The target is an adenylate/guanylate cyclase domain-containing protein from Gammaproteobacteria.

Target sequence: MSLKEKIENKVTEIIDNDFEVTDITDVPNVDDSRLTFGNTGLRFEATVLYIDMRESTKLLNNHNRKTTAKLHMAYFHTIVSIANSLGGSVRSFNGDGMLVFFQGTTKQSLSTAVMSAMKMVYMLNNDDSKVKKKLEKYSALNFGIGLDYGKILCTKAGAYSGAS

Starting minibinder: MSDFIKYVAVEADDDDDDDDDRLRFRVSNTKTLDRKNSFYVNMDKEDAKELIEEAEKDPDDDFGQVLRKMAEKAEEEL

In silico complex, binder last:
Amino acid sequence: MSLKEKIENKVTEIIDNDFEVTDITDVPNVDDSRLTFGNTGLRFEATVLYIDMRESTKLLNNHNRKTTAKLHMAYFHTIVSIANSLGGSVRSFNGDGMLVFFQGTTKQSLSTAVMSAMKMVYMLNNDDSKVKKKLEKYSALNFGIGLDYGKILCTKAGAYSGAS
Amino acid sequence: MSDFIKYVAVEADDDDDDDDDRLRFRVSNTKTLDRKNSFYVNMDKEDAKELIEEAEKDPDDDFGQVLRKMAEKAEEEL
Repeated sequence: MSLKEKIENKVTEIIDNDFEVTDITDVPNVDDSRLTFGNTGLRFEATVLYIDMRESTKLLNNHNRKTTAKLHMAYFHTIVSIANSLGGSVRSFNGDGMLVFFQGTTKQSLSTAVMSAMKMVYMLNNDDSKVKKKLEKYSALNFGIGLDYGKILCTKAGAYSGAS
Repeated sequence: MSDFIKYVAVEADDDDDDDDDRLRFRVSNTKTLDRKNSFYVNMDKEDAKELIEEAEKDPDDDFGQVLRKMAEKAEEEL
């Protein structure tokens, strides 16, 4: 079977077959054996924190690769440190972004996620932060932080929020 | 402590067919809700209804105040 035929057959199977969802409680690890390239997903309740680095192309155009890497590493270290301190689960890095999960759809879970986002905004964007002062010397980067509260569908391809 | 006084607005989402059942809040520690000091909180309207109910149970907590402001803004849109 040719590579072309193998790809065509798999894509047809993916598009034509039903998608099976398993409801779970805990935030799954990225290597969870239930996460496959089949039509399967794990659904759980959480507040997901995502970071948007839509200016990554600008970084590559304005800086050498070492400088771009330093900026990303400093940025991600800040996010991960705050997330870990508040019990968030860091799960994936998608190019210029990452996902942090705060398990459950409770008042406390949402409150913890909101507190984490406020600290991240302070450290990255407040004029009194030494982190912000270090990063702004290289670029006025435009990062967004967003939260999504509710049911999360986790698949091998990514995490998805919102109505069924 | 002073970091818990937060400002909330709801952003209308009237051009997404799959997201008509969703709310988006802009949350900030500044009255201008400027992008630099803001982040977003998104949820289904059904989840926002639950948030409204839960916020009424704990009115005096500083974090409860932020959630209550979100619930008040959600109620205006529901």

All structures and binding changes described here are a computational model's predictions, not experimental observations.

The first round makes F39Y in the binder's third strand, where Phe39 sits against the target's Val114, Ala117, Met118, Ile145 and Leu147. The change is predicted to weaken binding. Tyrosine keeps most of these neighbours but loses Val114, and its hydroxyl is probably unwelcome in so nonpolar a pocket. Phe39 stays.

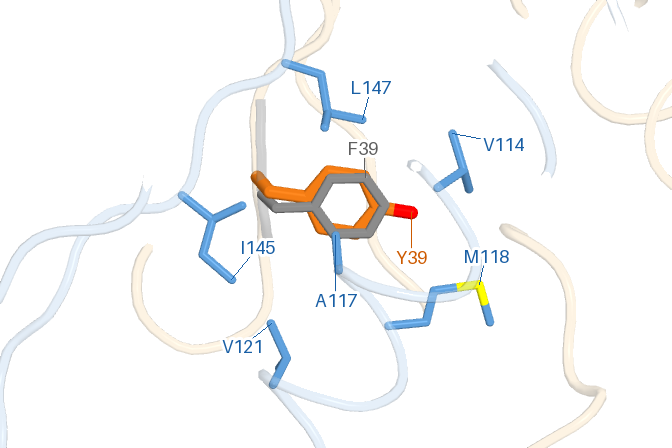
F39Y beside target Val114, Ala117, Met118, Ile145 and Leu147, with the old side chain gray, the new one orange and the target's residues blue. Dashes in these pictures mark polar contacts in a single prediction; the text goes by what most predictions agree on, which may be fewer bonds.

Next comes V66I in the binder's second helix, where valine just grazes target Val114. Predicted binding is about the same. Isoleucine finds no lasting contact, so its extra carbon seems to add nothing, and valine is retained.

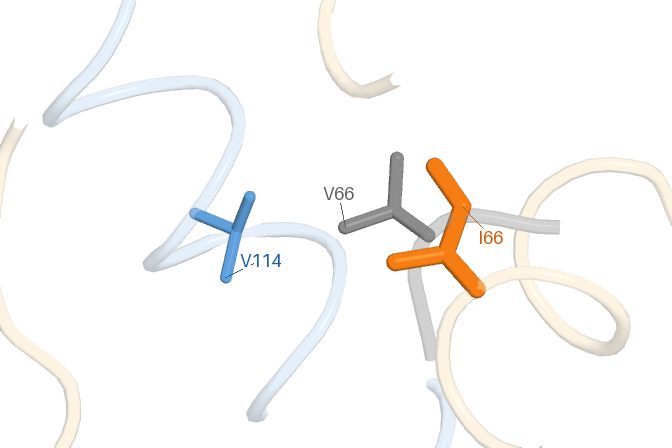
V66I near target Val114.

The third round combines R22E, K36E and F39M. Arg22, in the second strand, forms a salt bridge with target Asp148, the loop residue Lys36 hydrogen-bonds through its backbone to target Asn125, and Phe39 occupies the pocket. Computed binding drops sharply, and the model can no longer place the binder reliably. Repulsion between Glu22 and target Asp148 is plausible, but the three effects cannot be separated. None of the changes is kept.

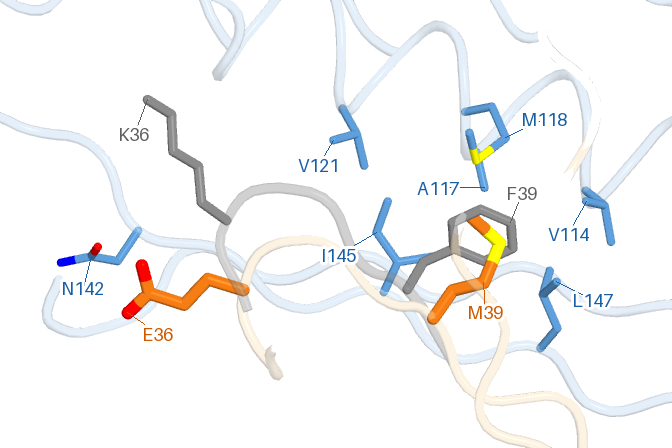
F39M and K36E, with target Val114, Met118, Asn142, Ile145 and Leu147.

F39H puts a different ring into the pocket that phenylalanine fills. Predicted binding is weaker. The binder shifts, and histidine touches target Ala117 and Met118 but no longer Val114, Ile145 or Leu147. A backbone hydrogen bond from binder Tyr40 to target Ile145 also goes. The smaller, more polar ring seems a poorer anchor, and it is dropped.

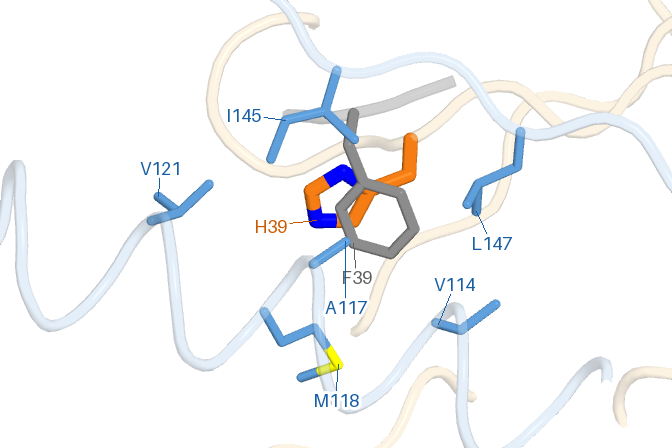
F39H with target Val114, Ala117, Met118, Ile145 and Leu147.

K6L, N42V and L51M come together. Lys6, near the binder's N-terminus, rests on target Met118. Asn42 pairs with the target backbone at Leu147 and Tyr149, and Leu51, in the first helix, brushes target Leu110. Computed binding hardly moves. Leu6 keeps its predecessor's contact, Met51 settles against Leu110, and Val42 preserves the backbone pairing while losing a side-chain hydrogen bond to Leu147. Gains and losses may cancel, and the starting design remains the best design so far.

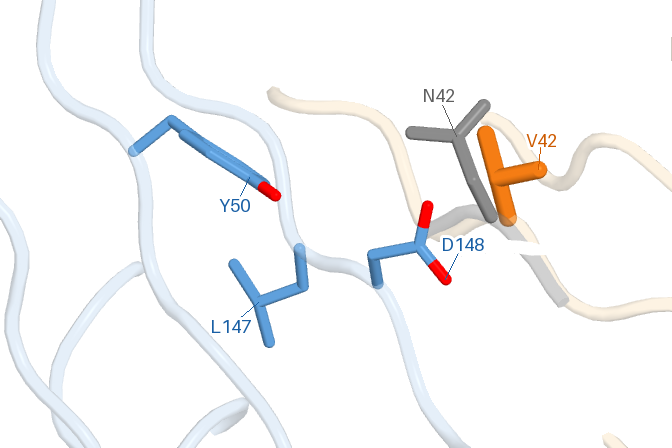
N42V beside target Tyr50, Leu147 and Asp148.

L67F enlarges a residue of the second helix that lies against target Lys107 and Leu110. Predicted binding is essentially unchanged. The ring meets the same two residues, which suggests there is room for it but little to gain. Leucine stays.

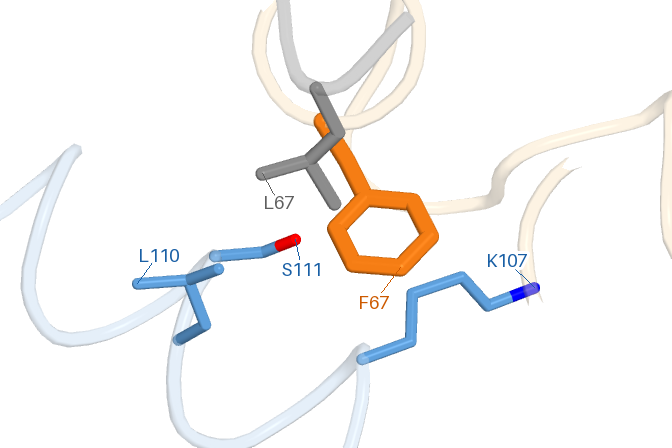
L67F with target Lys107, Leu110 and Ser111.

L51A trims the leucine that only lightly touches target Leu110. Computed binding goes down. Alanine makes faint contact with target Leu110 and Tyr149, so the contacts do not explain the loss, though leucine may help hold the binder's helix in place. The change is discarded.

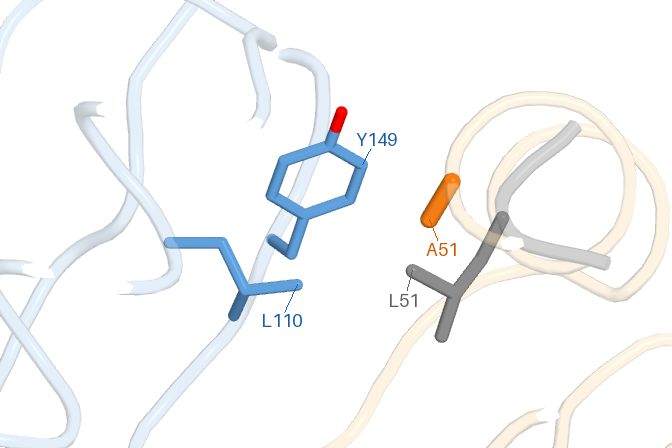
L51A near target Leu110 and Tyr149.

The next round makes F39I, M43L and E50N. Besides the pocket residue, this replaces Met43, which lies on target Tyr149, and Glu50, which skims target Thr105 from the first helix. Predicted binding is much weaker. Ile39 reaches target Val121 but loses Val114 and Ile145, Leu43 stays on Tyr149, and Asn50 has no steady partner. A poorly filled pocket would fit the earlier rounds, although these changes were only tested together. All are set aside.

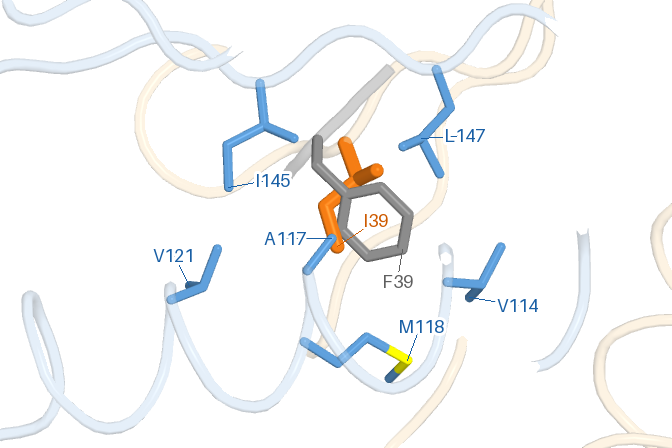
F39I among target Val114, Ala117, Met118, Val121, Ile145 and Leu147.

S2D, F4Y and I5M alter the binder's N-terminal loop, where Phe4 touches target Met118 and neither Ser2 nor Ile5 has a steady contact. Together they are predicted to strengthen binding. Tyr4 moves onto target Tyr122 and Asn126, Met5 lies against Met118 and Val121, and Asp2 remains free. Wider coverage of this target helix probably helps, though no single change can take the credit. All three carry forward as the best design so far.

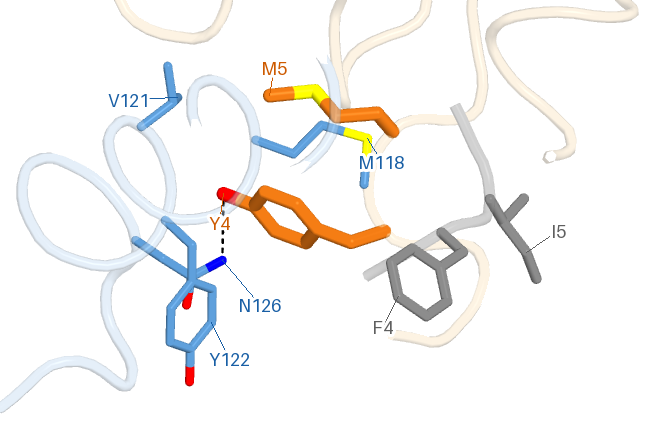
F4Y and I5M with target Met118, Val121, Tyr122 and Asn126, the old binder laid onto the new pose.

F63Q changes the second helix, where Phe63 now touches target Lys107. Predicted binding stays about level. Glutamine lies against target Met115 instead, so the aromatic ring appears dispensable. The change is not adopted.

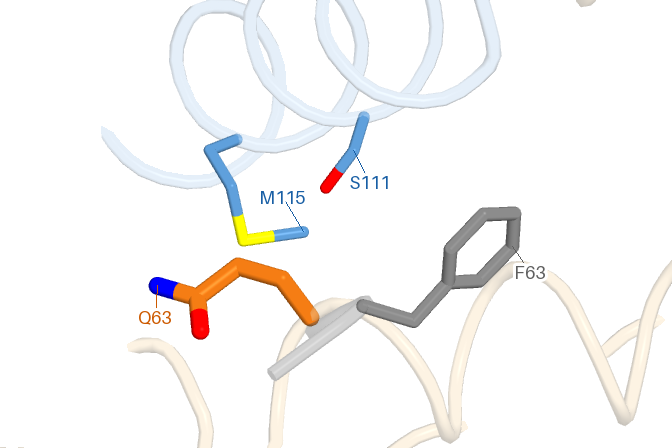
F63Q near target Ser111 and Met115, the old binder laid onto the new pose.

F63L replaces that same phenylalanine, again starting from its contact with target Lys107. Computed binding goes up. Leucine nestles against target Ser111, Val114 and Met115. Elsewhere, binder Tyr4 gains target Met118, and binder Arg35 engages target Asp52 and Glu55. Leucine may suit this helical surface by being more compact than phenylalanine and less polar than glutamine. It joins the best design so far.

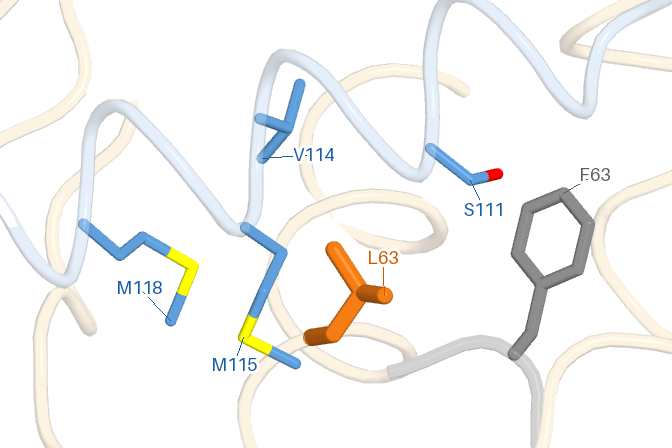
F63L with target Ser111, Val114, Met115 and Met118, the old binder laid onto the new pose.

N37L changes a loop residue in marginal contact with target Val121 and Asn125. It is predicted to weaken binding greatly. Leucine lies closely against both and reaches target Asn126, but binder Met5 loses Val121, and Tyr4 loses its hydrogen bonds to the target backbone at Met118 and Tyr122. Leucine may be competing with the N-terminal loop for the same surface. Asparagine is retained.

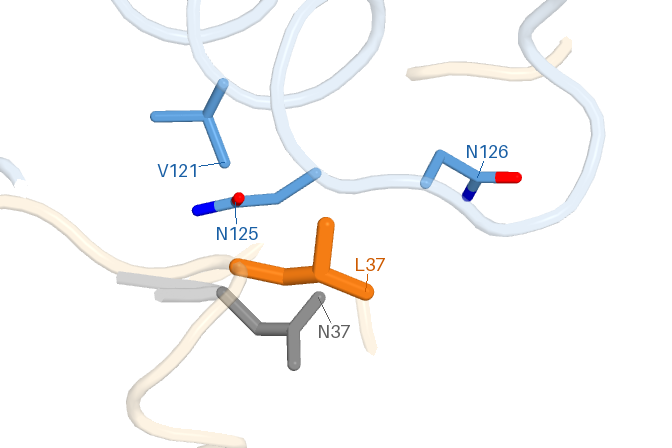
N37L beside target Val121, Asn125 and Asn126.

R22A removes the arginine that pairs with target Asp148. Predicted binding is far weaker. Alanine makes no lasting contact, and the two Tyr4 hydrogen bonds vanish again. Binder Asn42 picks up a hydrogen bond to Asp148, apparently a poor substitute for the salt bridge. This is consistent with the loss in the round containing R22E, and Arg22 stays.

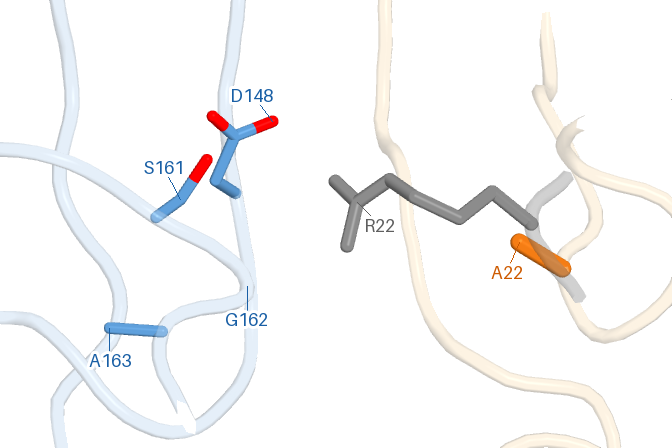
R22A with target Asp148, Ser161, Gly162 and Ala163.

V66L revisits a valine that by now rests on target Met118. Computed binding falls steeply. Leucine only grazes target Val114, while binder Tyr4 loses target Tyr122 and binder Arg35 loses a hydrogen bond to target Asp52. Isoleucine was tolerated in the starting design, so size alone is an unlikely cause. Leucine's different branching, or the altered surroundings, may matter. Valine is kept.

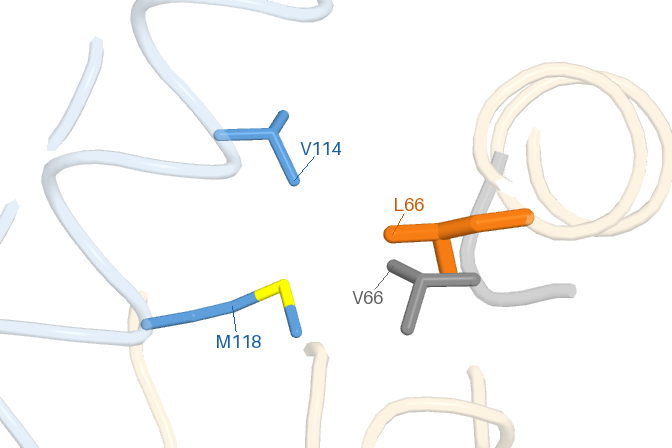
V66L near target Val114 and Met118.

E50S shortens a glutamate that now hydrogen-bonds to target Tyr149 and the backbone of target Lys107. Predicted binding barely changes. Serine makes neither bond, so they seem to contribute little, perhaps because water can satisfy the same groups. The best design so far keeps Glu50.

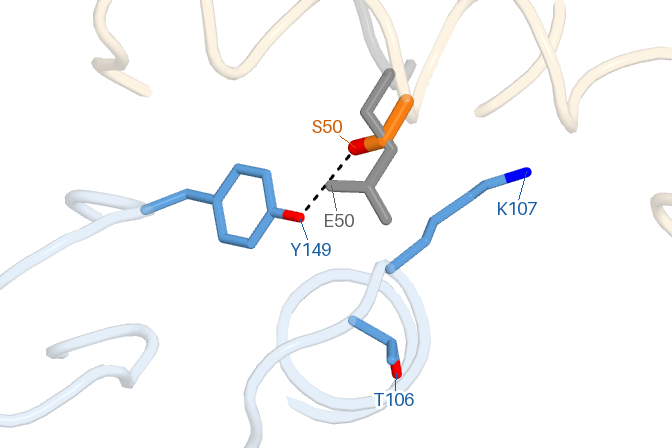
E50S with target Thr106, Lys107 and Tyr149.

D44A changes an aspartate in the third strand that touches target Gly162 and hydrogen-bonds to the backbone of target Ala163. Predicted binding is much weaker. Alanine merely brushes target Tyr149, the binder shifts, and Tyr4 loses both hydrogen bonds. The aspartate probably pins this end of the strand, and it is retained.

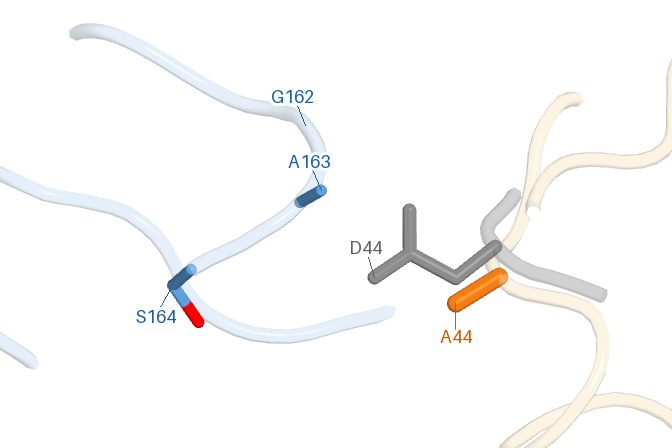
D44A beside target Gly162, Ala163 and Ser164.

The best design overall carries S2D, F4Y, I5M and F63L. Its predicted binding is far stronger than that of the starting design, and its interface is modelled with confidence.

Final sequence: MDDYMKYVAVEADDDDDDDDDRLRFRVSNTKTLDRKNSFYVNMDKEDAKELIEEAEKDPDDDLGQVLRKMAEKAEEEL

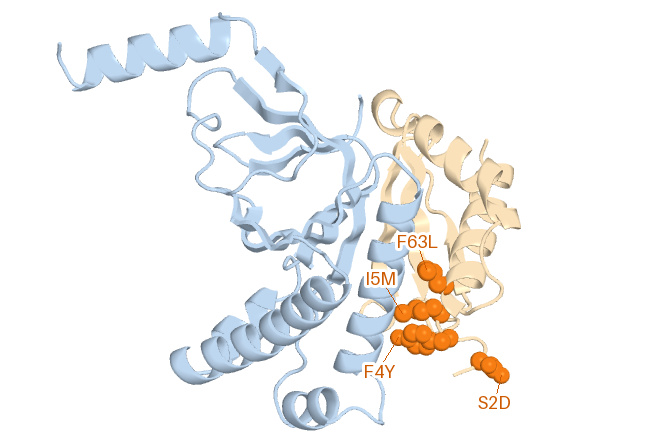
The whole final complex, with the target pale blue, the binder pale orange and the side chains that differ from the start as orange spheres.

The predictions favor a binder whose strand pairs, through Tyr40 and Asn42, with the target backbone at Ile145, Leu147 and Tyr149, and which sets Phe39 into the neighbouring nonpolar pocket. They also favor two polar anchors, Arg22 opposite target Asp148 and Asp44 against the backbone of target Ala163. Along the target helix, the preferred arrangement has a compact, nonpolar Leu63 on Val114 and Met115, Val66 on Met118, and the Tyr4 and Met5 pair covering Met118, Val121 and Tyr122. Binder position 51 is better left as leucine than cut to alanine, while positions 50 and 67 tolerate the single changes tried.

The predictions argue against more polar rings at binder position 39, alanine in place of either polar anchor, and leucine at 37 or 66. On this target, an added local contact can coincide with much weaker computed binding when contacts elsewhere, especially those of the N-terminal loop, are lost.